Student: The target is a 4-oxalocrotonate tautomerase-like domain-containing protein from Devosia.

Target sequence: MPYVRIEITDGATYEQKLQIYKETTEMLVRILNKKPEYTFVVIEEVDNKNWGHMGTSVAKIREAEAKAAAKAPKVTKAKDKPKAKAKPKTVKA

Starting binder: GPPLYVYFPIEILLDDDDDDDVYVGPPRLRRPFPFDLGSEGKSLEELYDRASGRLFYFKSKKPISPELAARLRELMREMFFLLVRIMRERRQ

Computed backbone of the complex, before any changes:
């Protein structure tokens, strides 16, 4: 019985998962001549807080990467063209 | 948006008489492979070449013939491209 287990950490929607099940099953029919009736596809989705790497969590690593990316895309203030910040979220006190 | 990181292994059990995917051998350490599916400037073939030996984990109680091995390589490639396509095509 073919059994496929896919571990991911993030962000597939249920519709994306349904598409993965369908197309993986079709591949197993076409490539390995396996019957859908005997085919199981399992997605094990693990919260980023539950993945440890380098002594910290994947959640922390992604947070740090997002902070670094946010600094990098901003206009370099070393140039004389600071991007005028749009008003921060239209907050009115 | 931020890079999309996906940790694969993908386990595929091939034996029809292996009813419940139970591994009956020594414990195996699975190594998550952080793979940035949003990497720009690289072709899907190049990404596949870097990832394929680390992402797919075939489990079989039978010897894998050269013919089966060729089919498994085809499967790995198609599954990799499927996952890349779906995970990059973020839709509501």
């Amino acid at each position: 019985m073919p059994y496929v287990r896919i571990e991911i950490t993030d962000g597939a929607t249920y519709e994306q998962k349904l598409q993965i099940y369908k197309e993986t099953t079709e591949m197993l029919v076409r490539i390995l001549n396996k019957k859908p009736e005997y085919t199981f596809v399992v997605i094990e989705e693990v919260d980023n807080k539950n993945w440890g790497h380098m002594g910290t969590s994947v959640a922390k690593i992604r947070e740090a990467e997002a902070k670094a990316a946010a600094k990098a895309p901003k206009v370099t203030k070393a140039k004389d063209k600071p991007k005028a910040k749009a008003k921060p979220k239209t907050v009115k006190a | 948006g931020p890079p999309l990181y996906v940790y694969f292994p993908i386990e595929i059990l091939l034996d029809d008489d292996d009813d419940d995917d139970v591994y009956v051998g020594p414990p195996r350490l699975r190594r998550p492979f952080p793979f940035d599916l949003g990497s720009e400037g690289k072709s899907l073939e190049e990404l596949y070449d870097r990832a394929s030996g680390r992402l797919f984990y075939f489990k079989s109680k039978k010897p894998i013939s050269p013919e089966l091995a060729a089919r498994l390589r085809e499967l790995m490639r198609e599954m990799f491209f499927l996952l890349v396509r779906i995970m990059r095509e973020r839709r509501q």

Tutor: Every structure and every effect on binding discussed here comes from computation rather than experiment.

Student: What do the binder substitutions L68A and E74L do?

Tutor: Predicted affinity decreases, so the starting design stays the parent. In the binder's second helix, A68 loses the leucine's faint contact with target L32, while L74 rests against target I31 as the glutamate does. Either substitution could be responsible.

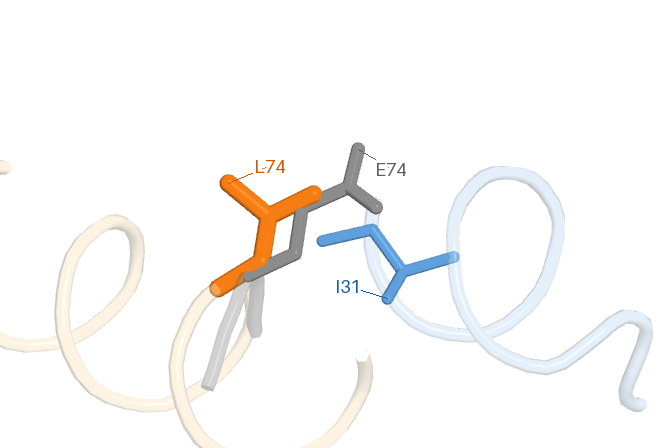
E74L beside target I31, with the old side chain gray, the new one orange and the target residue blue. Each close-up shows one of several predicted models, with close polar atoms joined by dashes; the discussion ignores those that don't recur across predictions.

Student: And L14E, in the binder's first strand?

Tutor: It brings a predicted loss. The leucine grazes target L32 and K34, whereas the glutamate forms a salt bridge with K34. Binder I10 also loses contact with target I6. The charge pair may not repay the loss of nonpolar surface.

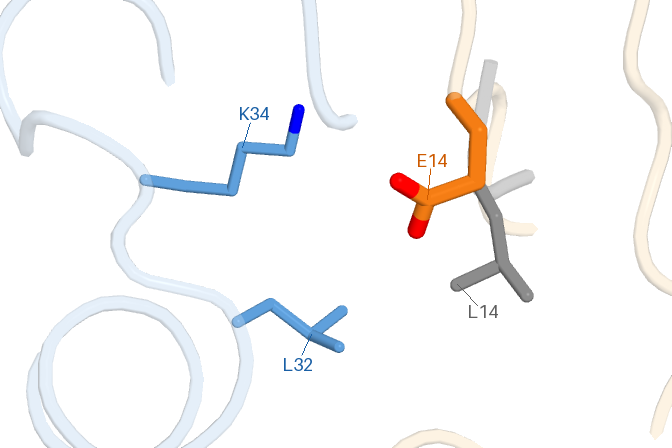
L14E with target L32 and K34.

Student: What about R90Q, near the end of the second helix?

Tutor: Computed binding is about the same. The arginine's hydrogen bond to the backbone of target G11 gives way to glutamine packing there, and binder Y5 gains contact with target I61. That hydrogen bond appears dispensable.

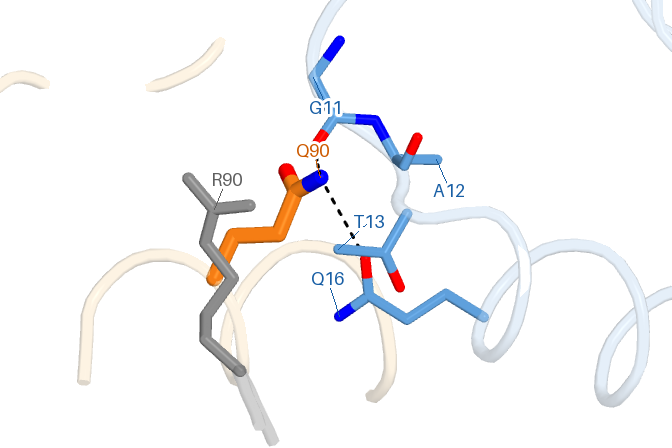
R90Q with target G11, A12, T13 and Q16.

Student: How does the variant with Y7G and E74Q fare?

Tutor: Predicted affinity holds level. Glycine gives up the ring's packing against target T9 and V58 but makes a backbone hydrogen bond with target E7, possibly an even trade. Q74 still meets target I31, binder R71 switches from packing against I31 to bonding with its backbone, and binder I10 leaves target I6.

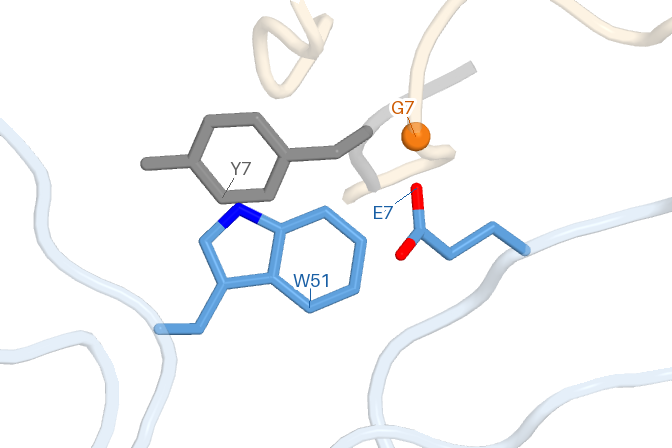
Y7G near target E7 and W51, with the old binder laid onto the new pose.

Student: What happens with L13I and R30T?

Tutor: Computed binding hardly moves. In the first strand, I13 keeps both the backbone pairing and the packing with target Y3. Threonine in the binder's loop removes a positive charge near target R5, which might relieve repulsion, but the pair shows no net benefit.

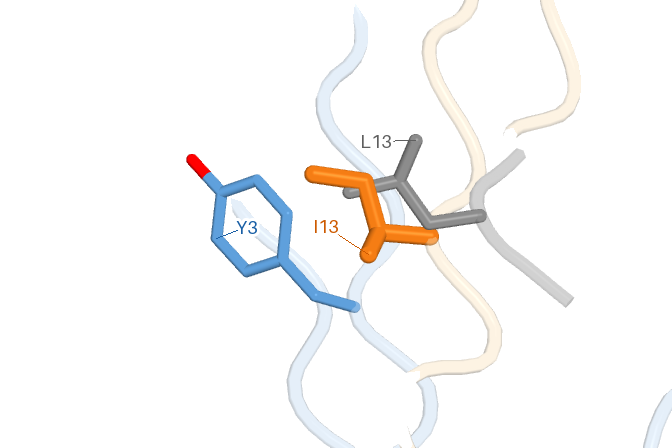
L13I beside target Y3.

Student: And F8I with I86V?

Tutor: There is no clear predicted gain or loss. Strand position 8 only skims the target, at E7 before and at I6 and E7 afterward. In the helix, the smaller valine keeps the isoleucine's contacts with target Q16, Q19 and I20, so either branched side chain seems adequate.

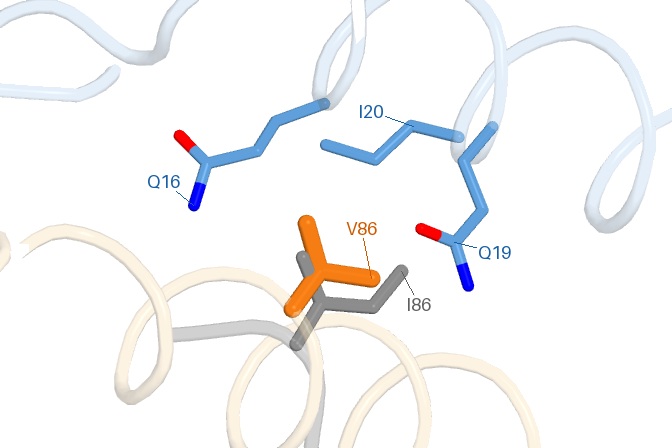
I86V with target Q16, Q19 and I20.

Student: What does D17E do?

Tutor: It leaves predicted affinity essentially unchanged. This loop aspartate just brushes target M1, and the longer glutamate finds no lasting partner, so little appears to be at stake.

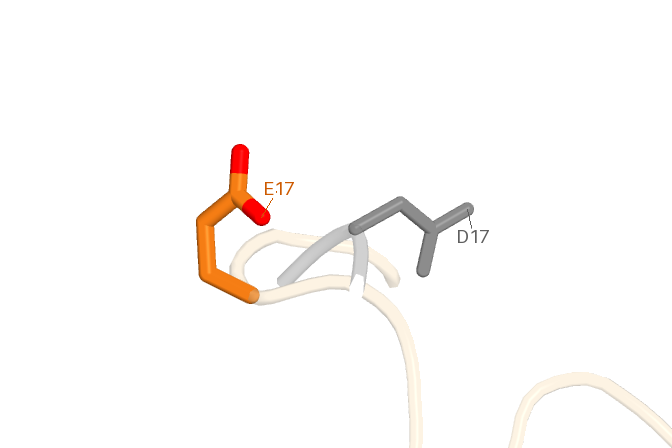
D17E, with the old binder laid onto the new pose and no target residue close enough to draw.

Student: How about D21N and M79L?

Tutor: Computed binding stays about level. Loop residue N21 picks up a glancing contact with target M1. In the helix, leucine lies against target T24 and M27 as methionine does, which suggests that both nonpolar side chains fit.

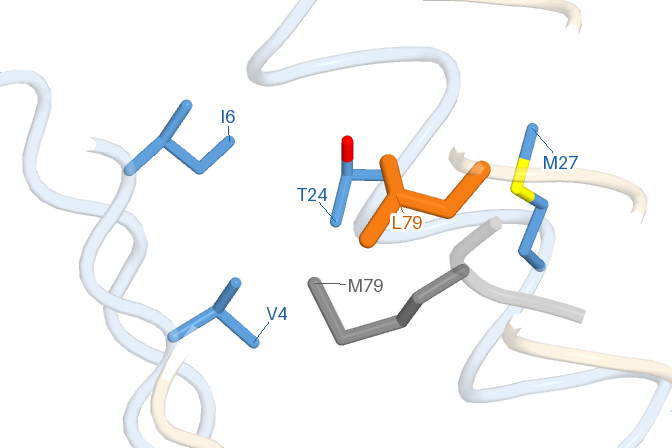
M79L with target V4, I6, T24 and M27.

Student: What comes of D17Y with E78R?

Tutor: Predicted affinity is little changed. Y17 has no stable partner. Reversing the charge at helix position 78 removes a salt bridge with target R30 and packing against target I31, leaving the contact with target M27. That bridge seems inessential, although the two substitutions could offset each other.

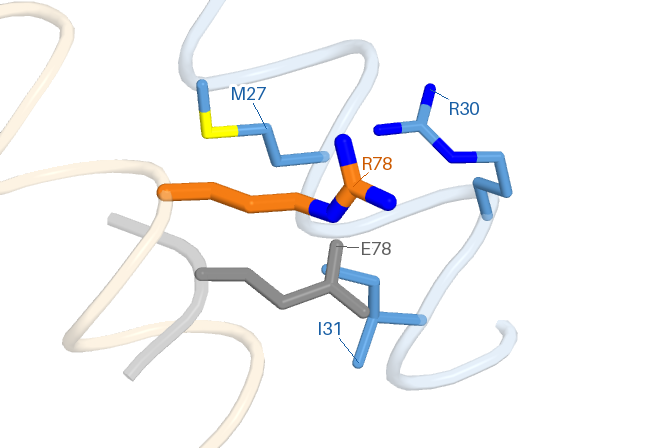
E78R with target M27, R30 and I31.

Student: And R90S together with R91Y?

Tutor: The variant roughly matches the parent in computed binding. Serine loses the hydrogen bond to target G11 and only grazes that region, while tyrosine gains a light contact with target R62. Elsewhere, binder D16 gains packing with target M1, binder E78 leaves target I31, and binder I86 loses its hydrogen bond to target Q16.

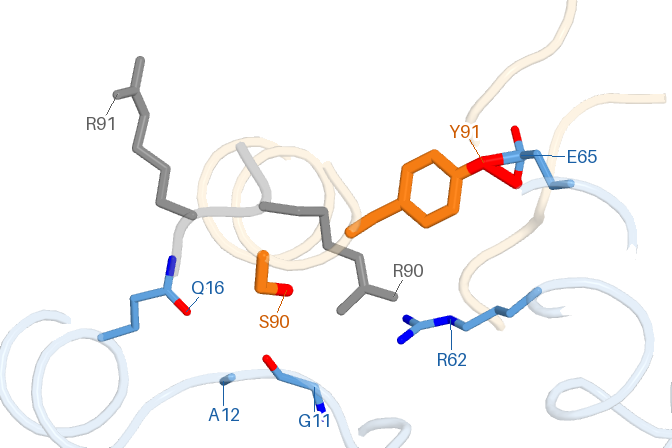
R90S and R91Y near target G11, A12, Q16, R62 and E65, with the old binder laid onto the new pose.

Student: What about E11Q and E78I?

Tutor: Computed binding goes down. Q11 keeps its backbone pairing with target R5 but, being neutral, loses the salt bridge. I78 retains target M27 while losing target R30 and I31, and binder M79 leaves target T24. Since E78R sheds the same position 78 contacts without an evident cost, I suspect the charge at position 11 matters, though no variant isolates it.

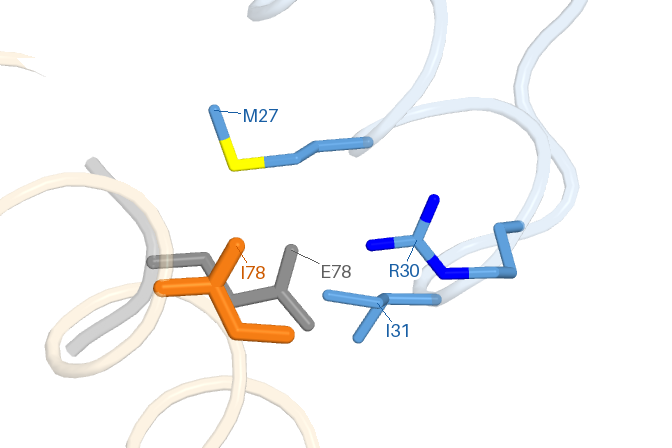
E78I near target M27, R30 and I31, with the old binder laid onto the new pose.

Student: How does R85T compare?

Tutor: Predicted affinity is about equal to that of the parent, still the starting design. The short threonine loses the arginine's salt bridge with target E23 and makes no replacement contact. Charge pairs often add little because water competes for both partners, which may apply here.

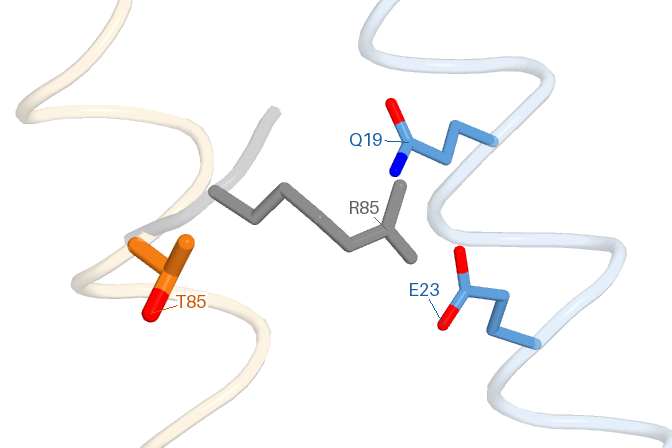
R85T with target Q19 and E23.

Student: What do D15F and R91F do?

Tutor: Predicted affinity increases, and this variant becomes the parent. F15 preserves the strand's backbone hydrogen bond with target M1, and F91 lightly meets target R62 where arginine has no steady partner. Binder L14 now packs against target P2 and L32, and binder R71 against L32, although binder I10 leaves target I6. Closer packing around that end of the strand may help, but neither substitution can take the credit alone.

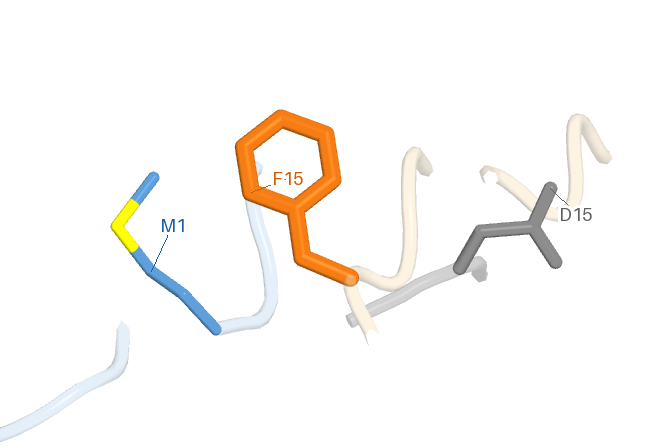
D15F beside target M1.

Student: On this parent, what about Y7G with R90Q?

Tutor: Computed binding barely shifts. Here Y7 hydrogen bonds to target E7 and packs against E7 and W51, whereas glycine makes only slight contacts. Q90 keeps packing against target G11 but loses target Q16 and the bonds to the target's backbone at D10 and G11. Binder D16 gains a bond to target M1, but the contacts do not fully explain why the losses cost so little.

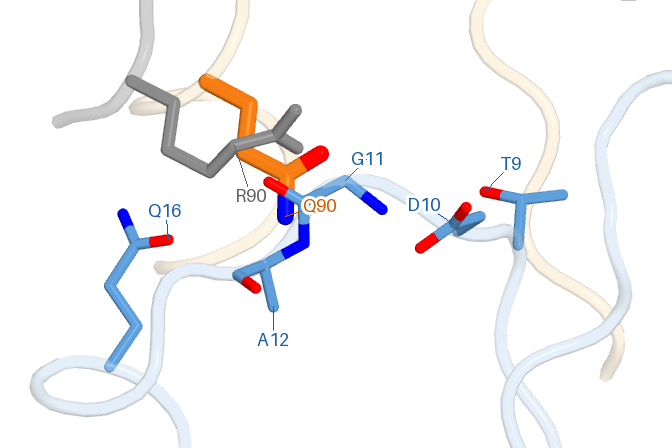
R90Q with target T9, D10, G11, A12 and Q16.

Student: And R90K?

Tutor: The result is a predicted loss. Lysine shifts the hydrogen bonds from target D10 and G11 to T9 and D10, and lies along target D10, G11 and A12. Binder M87 gains target I8, while binder R71 loses target L32. These contacts offer no clear explanation, but keeping the charge evidently does not make a substitution harmless.

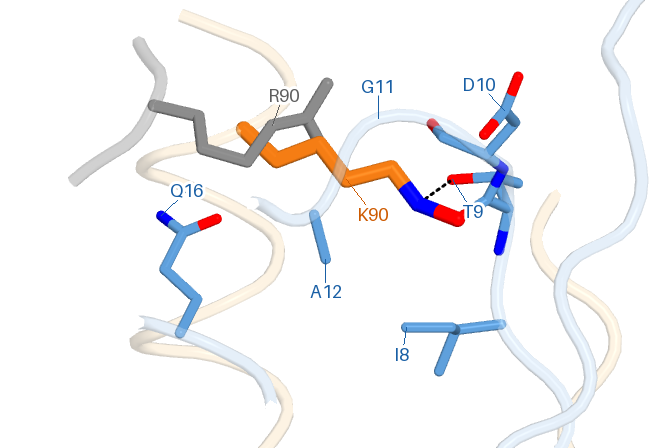
R90K with target I8, T9, D10, G11, A12 and Q16.

Student: What does R30K do in the binder's loop?

Tutor: Predicted affinity stays much the same. Lysine, like arginine, forms a salt bridge with target E7 while sitting near the positive target R5, so the balance of attraction and repulsion is probably preserved.

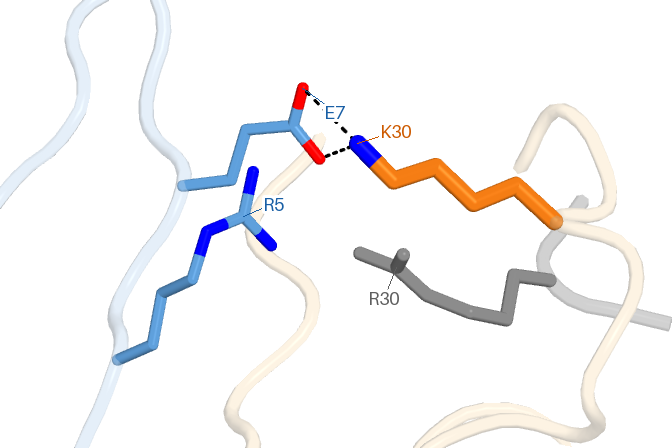
Binder R30K with target R5 and E7.

Student: How about I12V?

Tutor: Computed binding goes up, and V12 is carried into the new parent. Both residues pack against target V4 from the first strand. Valine keeps the branched shape that suits a strand and is one carbon smaller, so it may fit more comfortably, though the unchanged contact partner cannot confirm that.

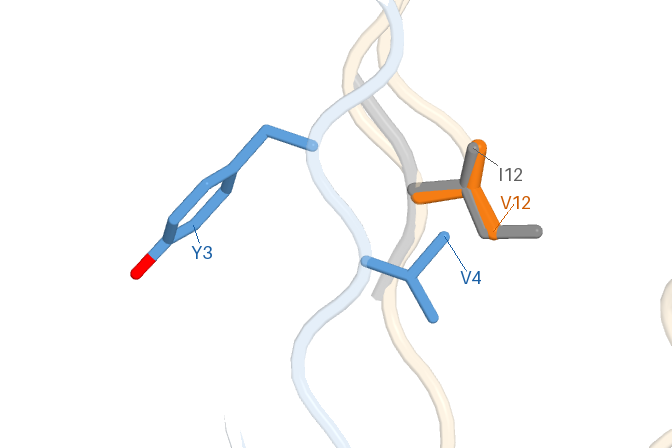
I12V with target Y3 and V4.

Student: What happens with V6F?

Tutor: There is no appreciable change in predicted affinity. Neither side chain at this loop position steadily touches the target. Elsewhere, salt bridges form from binder D16 to target K34 and from binder R30 to target E7, while that arginine also nears target R5 and binder M79 leaves target V4. These shifts may cancel.

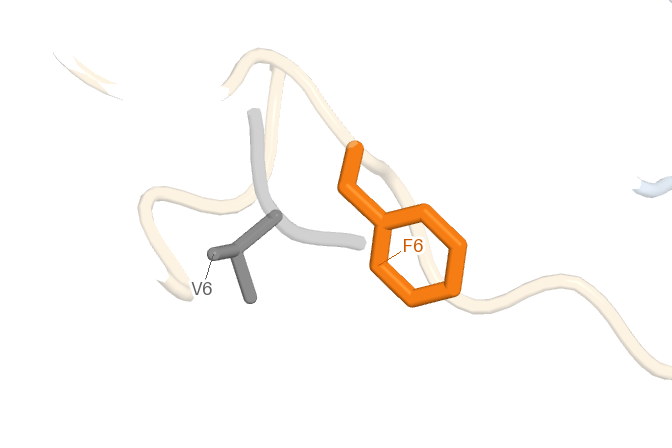
V6F, with no target residue close enough to draw.

Student: And P9N with R90Q?

Tutor: They give a predicted gain, and both are kept. In the strand, N9 retains the backbone pairing with target E7 and adds a hydrogen bond to it. Q90 packs against target G11 without the arginine's hydrogen bond. Binder Y5 gains target M54 and R62, and binder Y7 gains target T9, while binder M79 leaves target M27 and binder I86 loses its bond to target Q16. R90Q makes little difference in earlier variants, which points toward P9N, and asparagine can donate hydrogen bonds that proline cannot. Still, neither is tested alone on this parent.

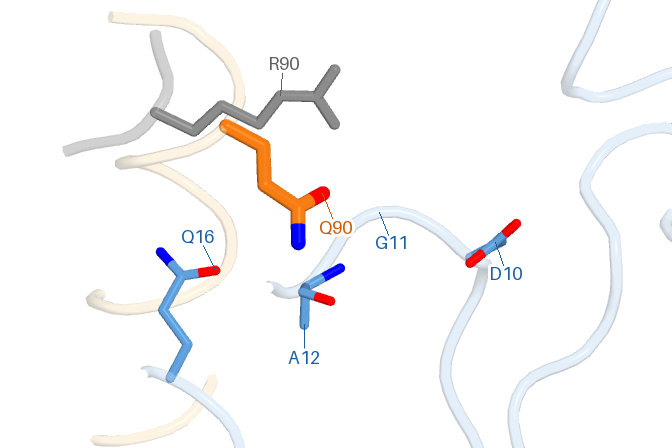
R90Q near target D10, G11, A12 and Q16, with the old binder laid onto the new pose.

Student: Which design is best overall?

Tutor: The one carrying P9N, I12V, D15F, R90Q and R91F. Its predicted binding is far better than the starting design's, and its interface is modelled with confidence.

Final binder: GPPLYVYFNIEVLLFDDDDDDVYVGPPRLRRPFPFDLGSEGKSLEELYDRASGRLFYFKSKKPISPELAARLRELMREMFFLLVRIMREQFQ

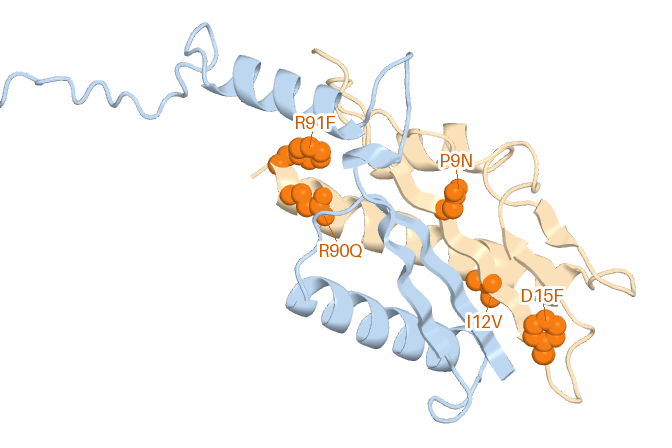
The final complex, with the target pale blue, the binder pale orange and side chains that differ from the start as orange spheres.

Student: So what does this target want from a binder?

Tutor: The predictions favor a paired strand alongside a helix with a nonpolar face. Binder positions 9, 11, 13 and 15 make backbone hydrogen bonds with target E7, R5, Y3 and M1. Valine is preferred to isoleucine at 12, and leucine to glutamate at 14. Less certainly, because the evidence comes from paired substitutions, they favor asparagine at 9, a negative charge at 11 facing target R5, and the phenylalanine pair at 15 and 91.

On the helix, binder L72, L75, M79, L82, L83 and I86 supply nonpolar side chains to a target surface that includes I20, M27, L28, I31 and L32. The salt bridges from binder 78 and 85 look optional, and position 90 tolerates glutamine. The predictions argue against lysine at 90, glutamate at 14, and the combinations L68A with E74L and E11Q with E78I.